Researcher: The target is a DUF1492 domain-containing protein from Negativicoccus succinicivorans, possibly just one domain of it: MNLTAEERIKVERTRKYLGQIRGARRRVAKLEEELDKLRSGGIGGIKLDDVCVQTSGHGGLDLKVIRIMEYEEILDCEKTTILTIKNKIVREITLVYDYEQRNLLSDRYIHEKKWETIMESIHVDRSTVFRIHNRALIAFYDINQAAVEEFMTFYPCCD

The starting design is a 65-residue minibinder: ELEELMRIYEELRERAGPDARRLLDRIRRILFVVYYLPPSPEERERYIRMIIRFMMRVIYLIENQ

In silico complex, binder last:
């Protein structure tokens, strides 16, 4: 379907907004991977549980311990926010009037189902599922505009 | 409080090289969480302390880049 310029903006911004859960999971996975590397061998082959800090305030060991603590704090923050973001978006999805649109948004953005799975469950082809998706994003934007726009102001449409 | 932290973030961002920018990206994420997804008062206090600690480390990185 051909979308107006205004509709394309709504679709783009809402996709970014609803993608927060997947973004947070990706950040958690990357942080866990990096933390595992630091703990396993990033301190010259010395495991963190074997570390005895004996330096007088500088050196590579102090910096690696500080980095591990930073990763742990950030990781905890990201894990906590996934639930908060999910609950917020679940509530916002329930405001969309059309049940087919609500179910598609929940399947795609809350349950993170692949498009093929969604297509099979509702018995539609690819062009039809993407048409429903675009309409669902526009409907979400229209009822949740303040939430989407506040997110876009704080996280501008960049890289 | 949050407005001041955001202003400081923007100021440090302009001065930062690559190492400092990586930590500033993390600070910006925590600022978003505190501002946009209001946490409990206890979580908010913890996250603000994280922001301040990370900002001090950013200042160190900028001064030593």
């Amino acid at each position: 379907m051909n979308l107006t310029a205004e509709e394309r903006i709504k679709v783009e911004r809402t996709r970014k907004y609803l993608g927060q859960i997947r973004g947070a999971r990706r950040r958690v996975a990357k942080l866990e991977e990096e933390l595992d590397k630091l703990r396993s061998g990033g301190i010259g082959g010395i495991k963190l549980d074997d570390v005895c800090v004996q330096t007088s305030g500088h050196g590579g060991l102090d910096l690696k311990v500080i980095r591990i603590m930073e990763y742990e704090e950030i990781l905890d923050c990201e894990k906590t926010t996934i639930l908060t973001i999910k609950n917020k978006i679940v509530r916002e999805i329930t405001l969309v009037y059309d049940y087919e649109q609500r179910n598609l948004l929940s399947d795609r953005y809350i349950h993170e189902k692949k498009w093929e799975t969604i297509m099979e469950s509702i018995h539609v082809d690819r062009s039809t599922v993407f048409r429903i998706h675009n309409r669902a994003l526009i409907a979400f934007y229209d009822i949740n505009q303040a939430a989407v726009e506040e997110f876009m102001t704080f996280y501008p449409c960049c890289d | 409080e949050l407005e001041e932290l955001m202003r400081i973030y923007e100021e440090l961002r302009e001065r930062a090289g690559p190492d400092a920018r990586r930590l500033l990206d993390r600070i910006r994420r925590i600022l978003f969480v505190v501002y946009y997804l209001p946490p409990s008062p206890e979580e908010r206090e913890r996250y603000i302390r994280m922001i301040i600690r990370f900002m001090m480390r950013v200042i160190y990185l900028i001064e030593n880049q």

Where does it sit?

Modeller: Its second and third helices lie across a mostly helical surface. The second meets the target's aromatic F151, F154 and Y155 and nearby T81, T84 and I85. The third covers the target's I74 and C77, beside acidic E70, E73 and D76. All structures and binding effects here are computed, not measured.

Researcher: The first design has M6L and F32L. Binder M6 rests on target F154, and F32 on F151, F154 and Y155. What is the predicted effect on binding?

Modeller: Decline. The model cannot place this design reliably. Leucine may fill the aromatic patch less well than phenylalanine, though M6L could also be responsible. The starting design remains the current lead.

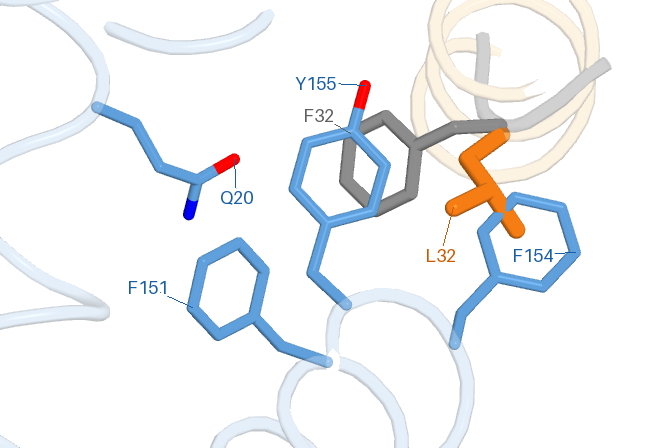
F32L laid onto the earlier pose near target F151, F154 and Y155, with the old side chain gray, the new one orange and target residues blue. Throughout, dashed lines are the polar contacts of just the one model drawn; only those that persist from model to model count as bonds in the text.

Researcher: Tell me if Y36S, P38D and R46K compromise binding. Y36 hydrogen-bonds to target Y17, K88 and the A147 backbone, and lies against E150 and F151. P38, in a loop, has no steady contact, and R46 pairs with target D76.

Modeller: They don't; predicted binding is far stronger, and this becomes the current lead. S36 hydrogen-bonds to E150, K46 keeps the salt bridge, and D38 stays off the target. Binder R28 and R29 gain packing on Y155, and Y35 on E150. A smaller residue at 36 may let the helix settle better, but no change is isolated.

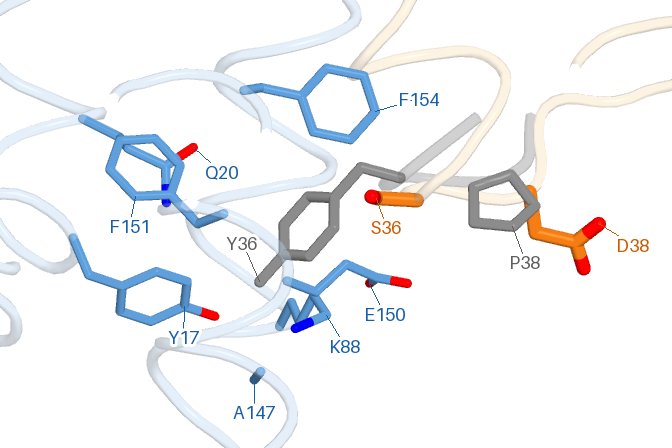
Y36S and P38D, with target Y17, K88, E150 and F151.

Researcher: In that lead, R22 sits near the like-charged target K30, and F32 touches Q20 and the aromatic patch. If R22Y and F32Y were the only differences, would binding remain the same?

Modeller: Yes, it is predicted to stay about the same, so neither is kept. The pose shifts, with Y22 on target I74 and Y32 on I85, F151 and F154. Binder R26 takes over a salt bridge to E78 from R29, so gains and losses may cancel.

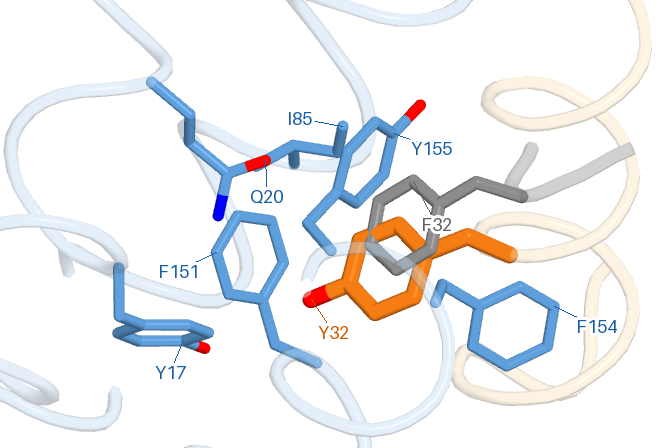
F32Y, with target Q20, I85, F151, F154 and Y155.

Researcher: Do Y35M, Y47E and R53K weaken or strengthen the association? Y35 lies on target E150 and F154, Y47 lies on C77, and R53 pairs with E73.

Modeller: They weaken it greatly in the prediction, leaving no dependable pose. Two aromatic rings go, glutamate arrives near an acidic surface, and lysine may pair less well than arginine. Any of these could matter.

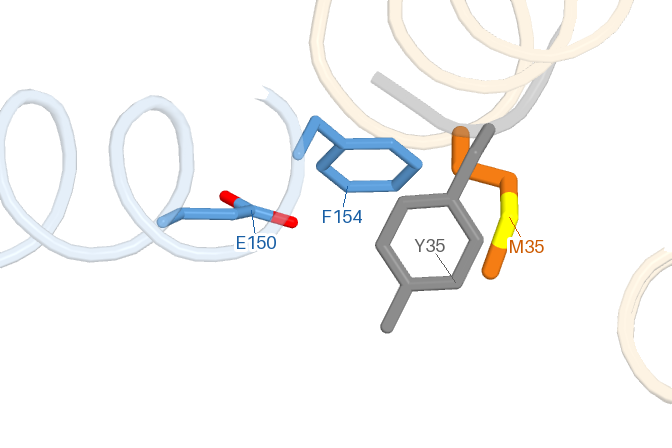
Y35M, with target E150 and F154.

Researcher: What would you expect from M6Y with F32Y? M6 touches target F154, and F32 still touches Q20 and the aromatic patch.

Modeller: Expect stronger binding, probably; both go into the current lead. Y6 keeps F154 and adds a hydrogen bond to the target's T153 backbone, while Y32 packs on F151 and F154. Binder R22 gains a salt bridge to E34, and R28 loses one to D159. Rings plausibly suit this patch, though the credit cannot be divided.

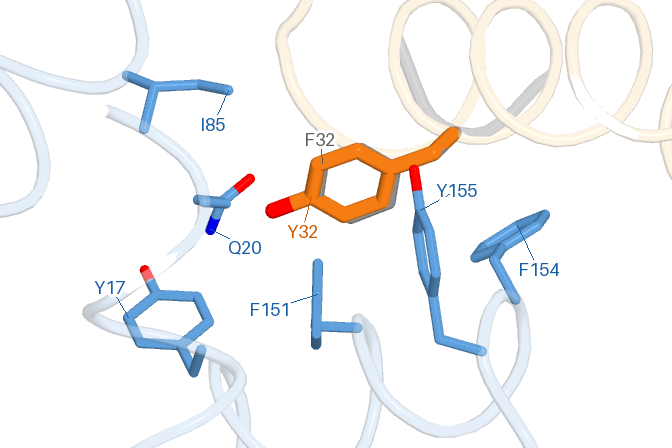
F32Y, with target I85, F151, F154 and Y155.

Researcher: Do R22Y, R29E and Y47I reduce affinity? R22 now pairs with target E34, D49 and D50. R29 pairs with E78 and touches R27 and Y155, while Y47 rests on C77.

Modeller: Yes, predicted affinity falls sharply, and the binder's placement becomes uncertain. Tyrosine cannot replace R22's charge pairing, and E29 would face the like-charged E78, which may explain it. The lead stands.

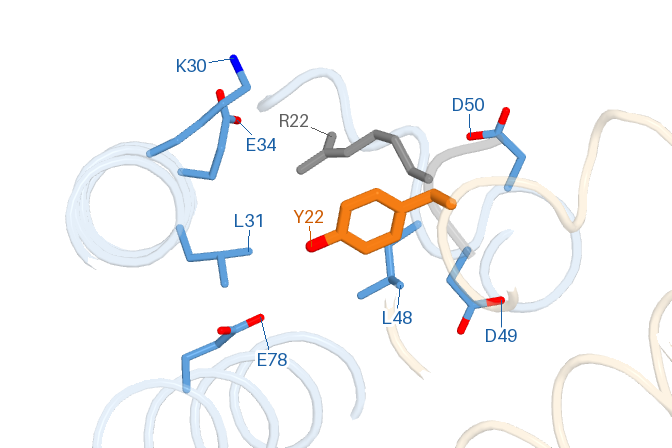
R22Y, with target E34, D49 and D50.

Researcher: R26 pairs with target D50 and packs on I74, and S36 hydrogen-bonds to E150. How would you sum up R26L with S36N?

Modeller: A large predicted decline. The pose shifts: L26 lies on I74, C77 and E78, and N36 touches E150 without the hydrogen bond. Binder Y6 also loses its bond to T153. The added nonpolar packing apparently fails to repay the lost polar contacts.

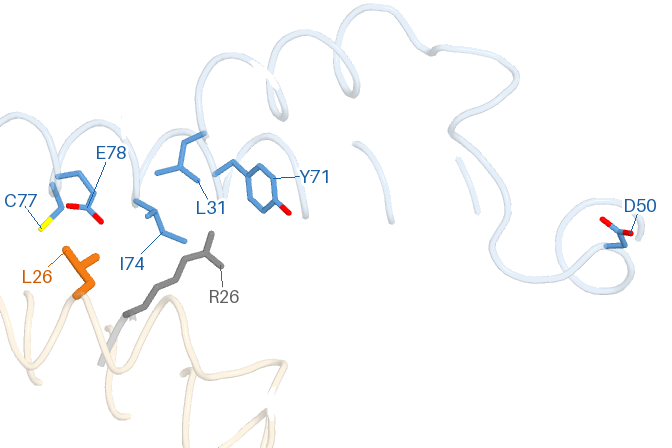
R26L, with target D50, I74, C77 and E78.

Researcher: Tell me if L37I, R53V and F54L compromise binding. L37 packs on target T84, I85 and K88, R53 pairs with E73, and F54 rests on I74.

Modeller: Yes, modelled binding is severely compromised. I37 reaches only T84, V53 has no steady contact, and L54 still touches I74. Poorer reach at 37 and the missing salt bridge at 53 are both plausible causes.

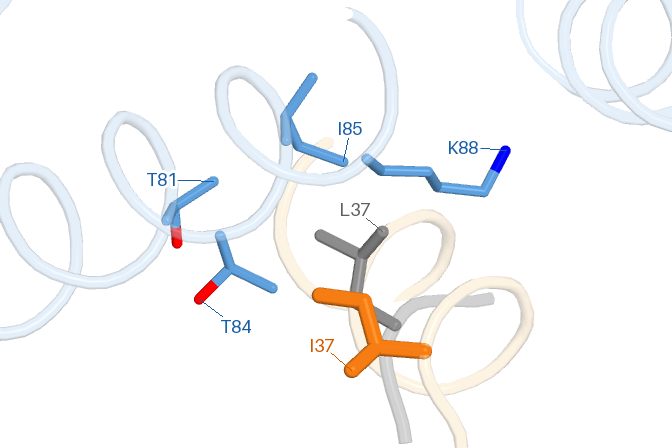
L37I, with target T81, T84, I85 and K88.

Researcher: R28 lies on target F154 and Y155, R29 pairs with E78 beside R27 and Y155, and R53 pairs with E73. With only R28A, R29M and R53S, would binding remain the same?

Modeller: No, it is predicted to drop steeply, and no trustworthy pose emerges. Removing these arginines takes away both packing and positive charge that probably complements the target's acids.

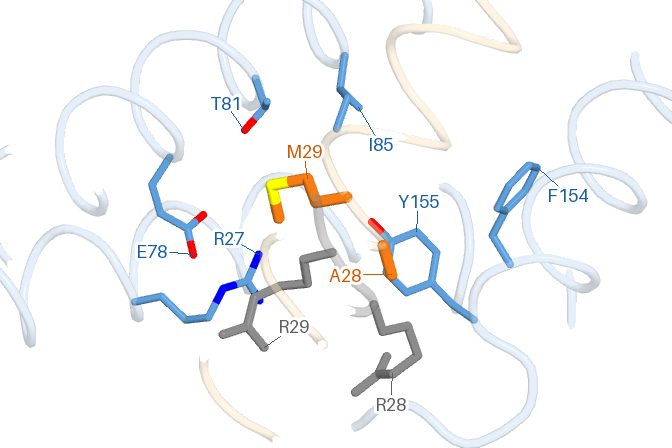
R29M and R28A, with target R27, E78, F154 and Y155.

Researcher: Do S36N, R53Q and R57K weaken or strengthen the association? S36 bonds to target E150, R53 pairs with E73, and R57 pairs with E70 while touching C52.

Modeller: They weaken the computed association greatly, with no reliable placement. The changes look mild, but asparagine is bulkier than serine, glutamine is uncharged, and lysine lacks arginine's broad hydrogen-bonding tip. Their effects cannot be separated.

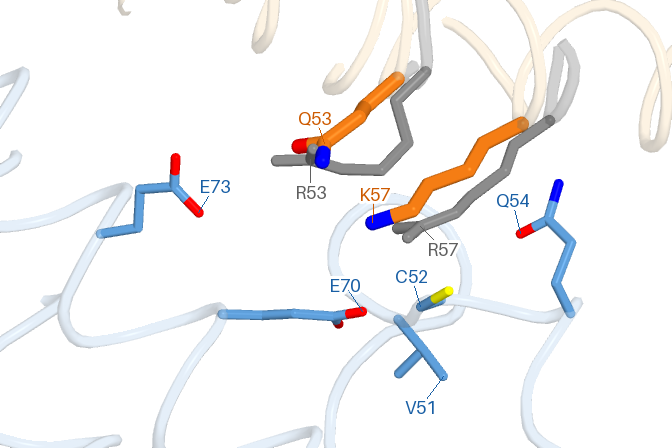
R57K and R53Q, with target C52, E70 and E73.

Researcher: What would you expect from R22V, R29H and S36A? R22 pairs with target E34, D49 and D50, R29 with E78, and S36 bonds to E150.

Modeller: Expect weaker binding, likely. In a shifted pose, V22 grazes Y71 and I74, and A36 only brushes K88 and E150. H29 hydrogen-bonds to T81 and Y155, but that seems too little to offset the polar contacts given up.

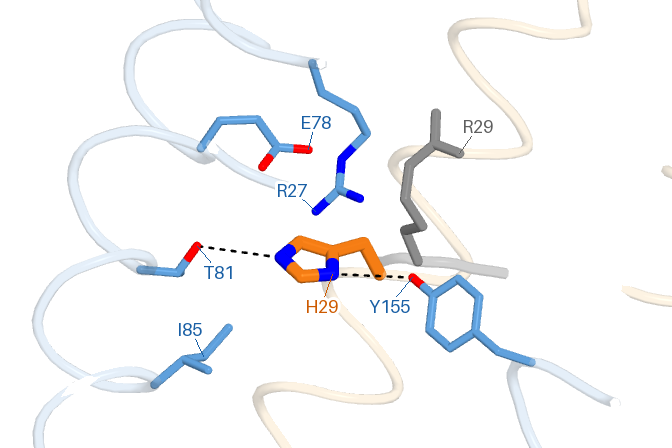
R29H, with target R27, E78, T81 and Y155.

Researcher: Do K46R, M50A and R53G reduce affinity? K46 pairs with target D76 and touches E73, M50 covers E73 and I74, and R53 pairs with E73.

Modeller: Yes, predicted affinity decreases a great deal. R46 keeps the D76 bridge, but A50 and G53 make no steady contact. Their short reach probably leaves this surface uncovered, and glycine may also loosen the helix.

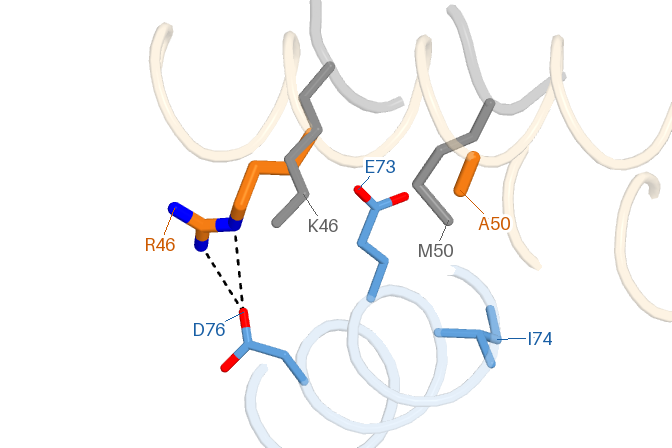
K46R and M50A, with target E73, I74 and D76.

Researcher: R28 packs on target F154 and Y155, I30 just brushes C77, and M50 covers E73 and I74. What is predicted for R28K, I30F and M50I?

Modeller: Decline. K28 keeps its packing and bonds to the F154 backbone, F30 rests on C77, and I50 trades I74 for C77. Elsewhere, binder L31 leaves F154 and Y6 loses its bond to T153. With gains as well as losses, the contacts offer no clear explanation.

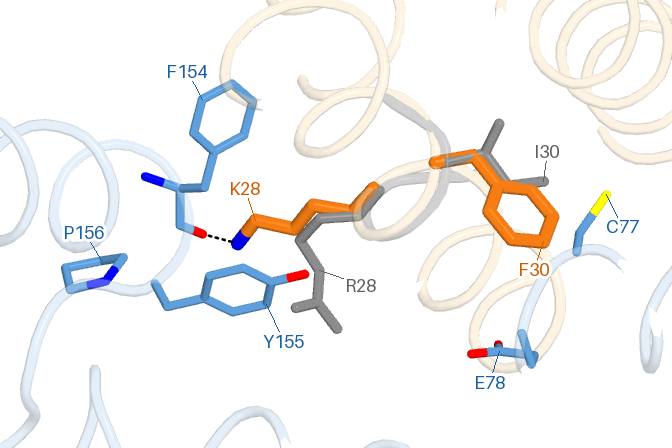
R28K and I30F, with target C77, F154 and Y155.

Researcher: Tell me if R29H, Y47H and F54N compromise binding. R29 pairs with target E78 and touches R27 and Y155, Y47 rests on C77, and F54 on I74.

Modeller: Yes, the model has binding weakened. H29 hydrogen-bonds to R27, E78 and Y155, and H47 stays on C77, but N54 has no steady contact. Losing the nonpolar cover on I74 is a plausible cost.

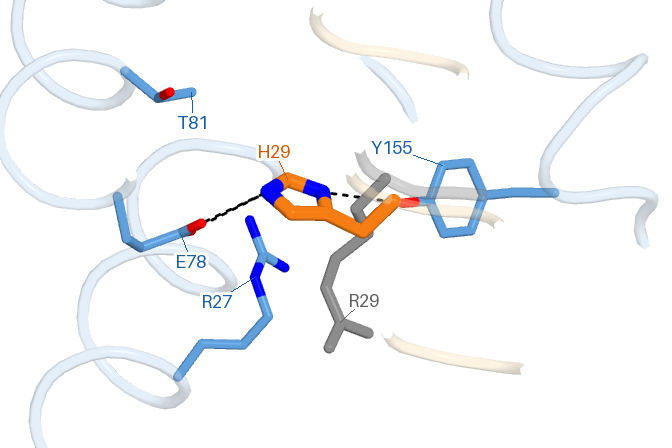
R29H, with target R27, E78 and Y155.

Researcher: Y6 packs on target F154 and bonds to the T153 backbone. R29 pairs with E78 but sits near the like-charged R27, and L61 has no steady contact. With only Y6I, R29N and L61W, would binding remain the same?

Modeller: No, it is predicted to increase, making this the current lead. I6 keeps F154, N29 hydrogen-bonds to Y155, and W61 grazes C52. Relieving repulsion from R27 may help, although other changes at 29 came in weaker designs. The T153 bond and the E78 bridge both appear dispensable here.

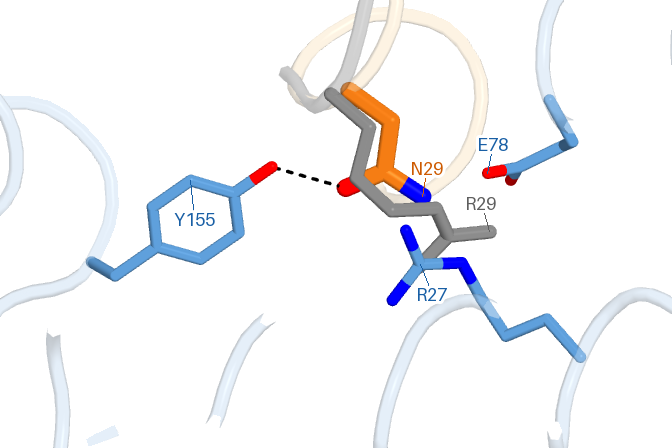
R29N, with target R27, E78 and Y155.

Researcher: Do I30F, P39L and R57K weaken or strengthen that lead's association? I30 lightly touches target C77, P39 sits in a loop without steady contact, and R57 pairs with E70.

Modeller: They weaken it markedly in the model, which finds no convincing pose. I30F and R57K have each appeared in a weaker design already, but replacing proline might also disturb the loop.

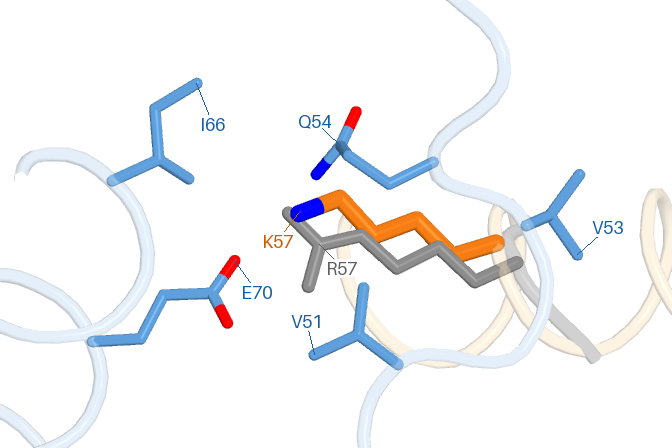
R57K laid onto the earlier pose, with target V51, V53 and E70.

Researcher: What would you expect from R28Y with R53H? R28 lies on target F154 and Y155, and R53 pairs with E73.

Modeller: Expect much weaker binding, with the pose left unresolved. Histidine is shorter and mostly neutral, so it probably pairs poorly with E73, while a rigid ring at 28 may not fit where flexible arginine does.

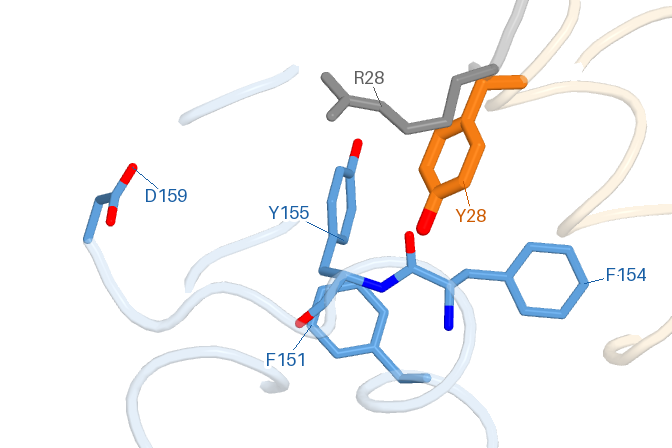
R28Y, with target F151, F154 and Y155.

Researcher: Which design is best overall?

Modeller: The one carrying M6I, R29N, F32Y, Y36S, P38D, R46K and L61W relative to the start. It has a confidently modelled interface and far better predicted binding than the starting design: ELEELIRIYEELRERAGPDARRLLDRIRNILYVVYSLDPSPEEREKYIRMIIRFMMRVIYWIENQ

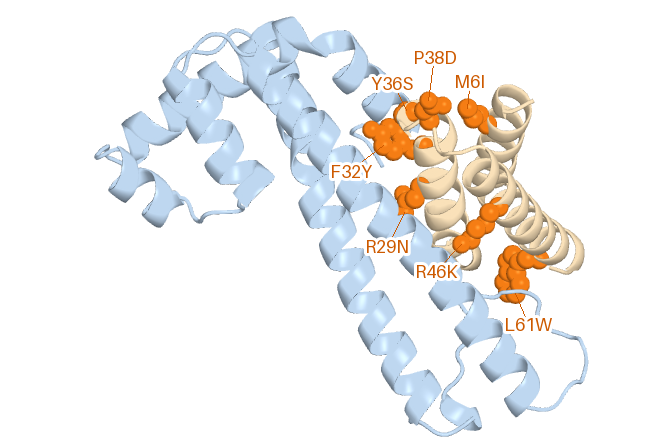
The final complex, with the target pale blue, the binder pale orange and side chains that differ from the start as orange spheres.

Researcher: What does this target want from a binder?

Modeller: The predictions favor nonpolar packing bordered by positive charge. Around the target's F151, F154 and Y155, they favor binder I6 and L31, rings at 32 and 35, the long side chain of R28, and neutral, hydrogen-bonding N29. Small, polar S36 suits target E150. Binder V33 and L37 cover the stretch from T81 to K88, while Y47, M50 and F54 cover C77 and I74.

For the target's acids, they favor binder R22 and R26 near E34 and D50, K46 at D76, R53 at E73 and R57 at E70. Every design that replaces R53 is predicted to be far worse, even with lysine. The predictions also argue against lysine at 57, asparagine at 36, acidic residues at 29 or 47, and shrinking 50 or 54. Because changes always come in groups, each of these preferences is an inference.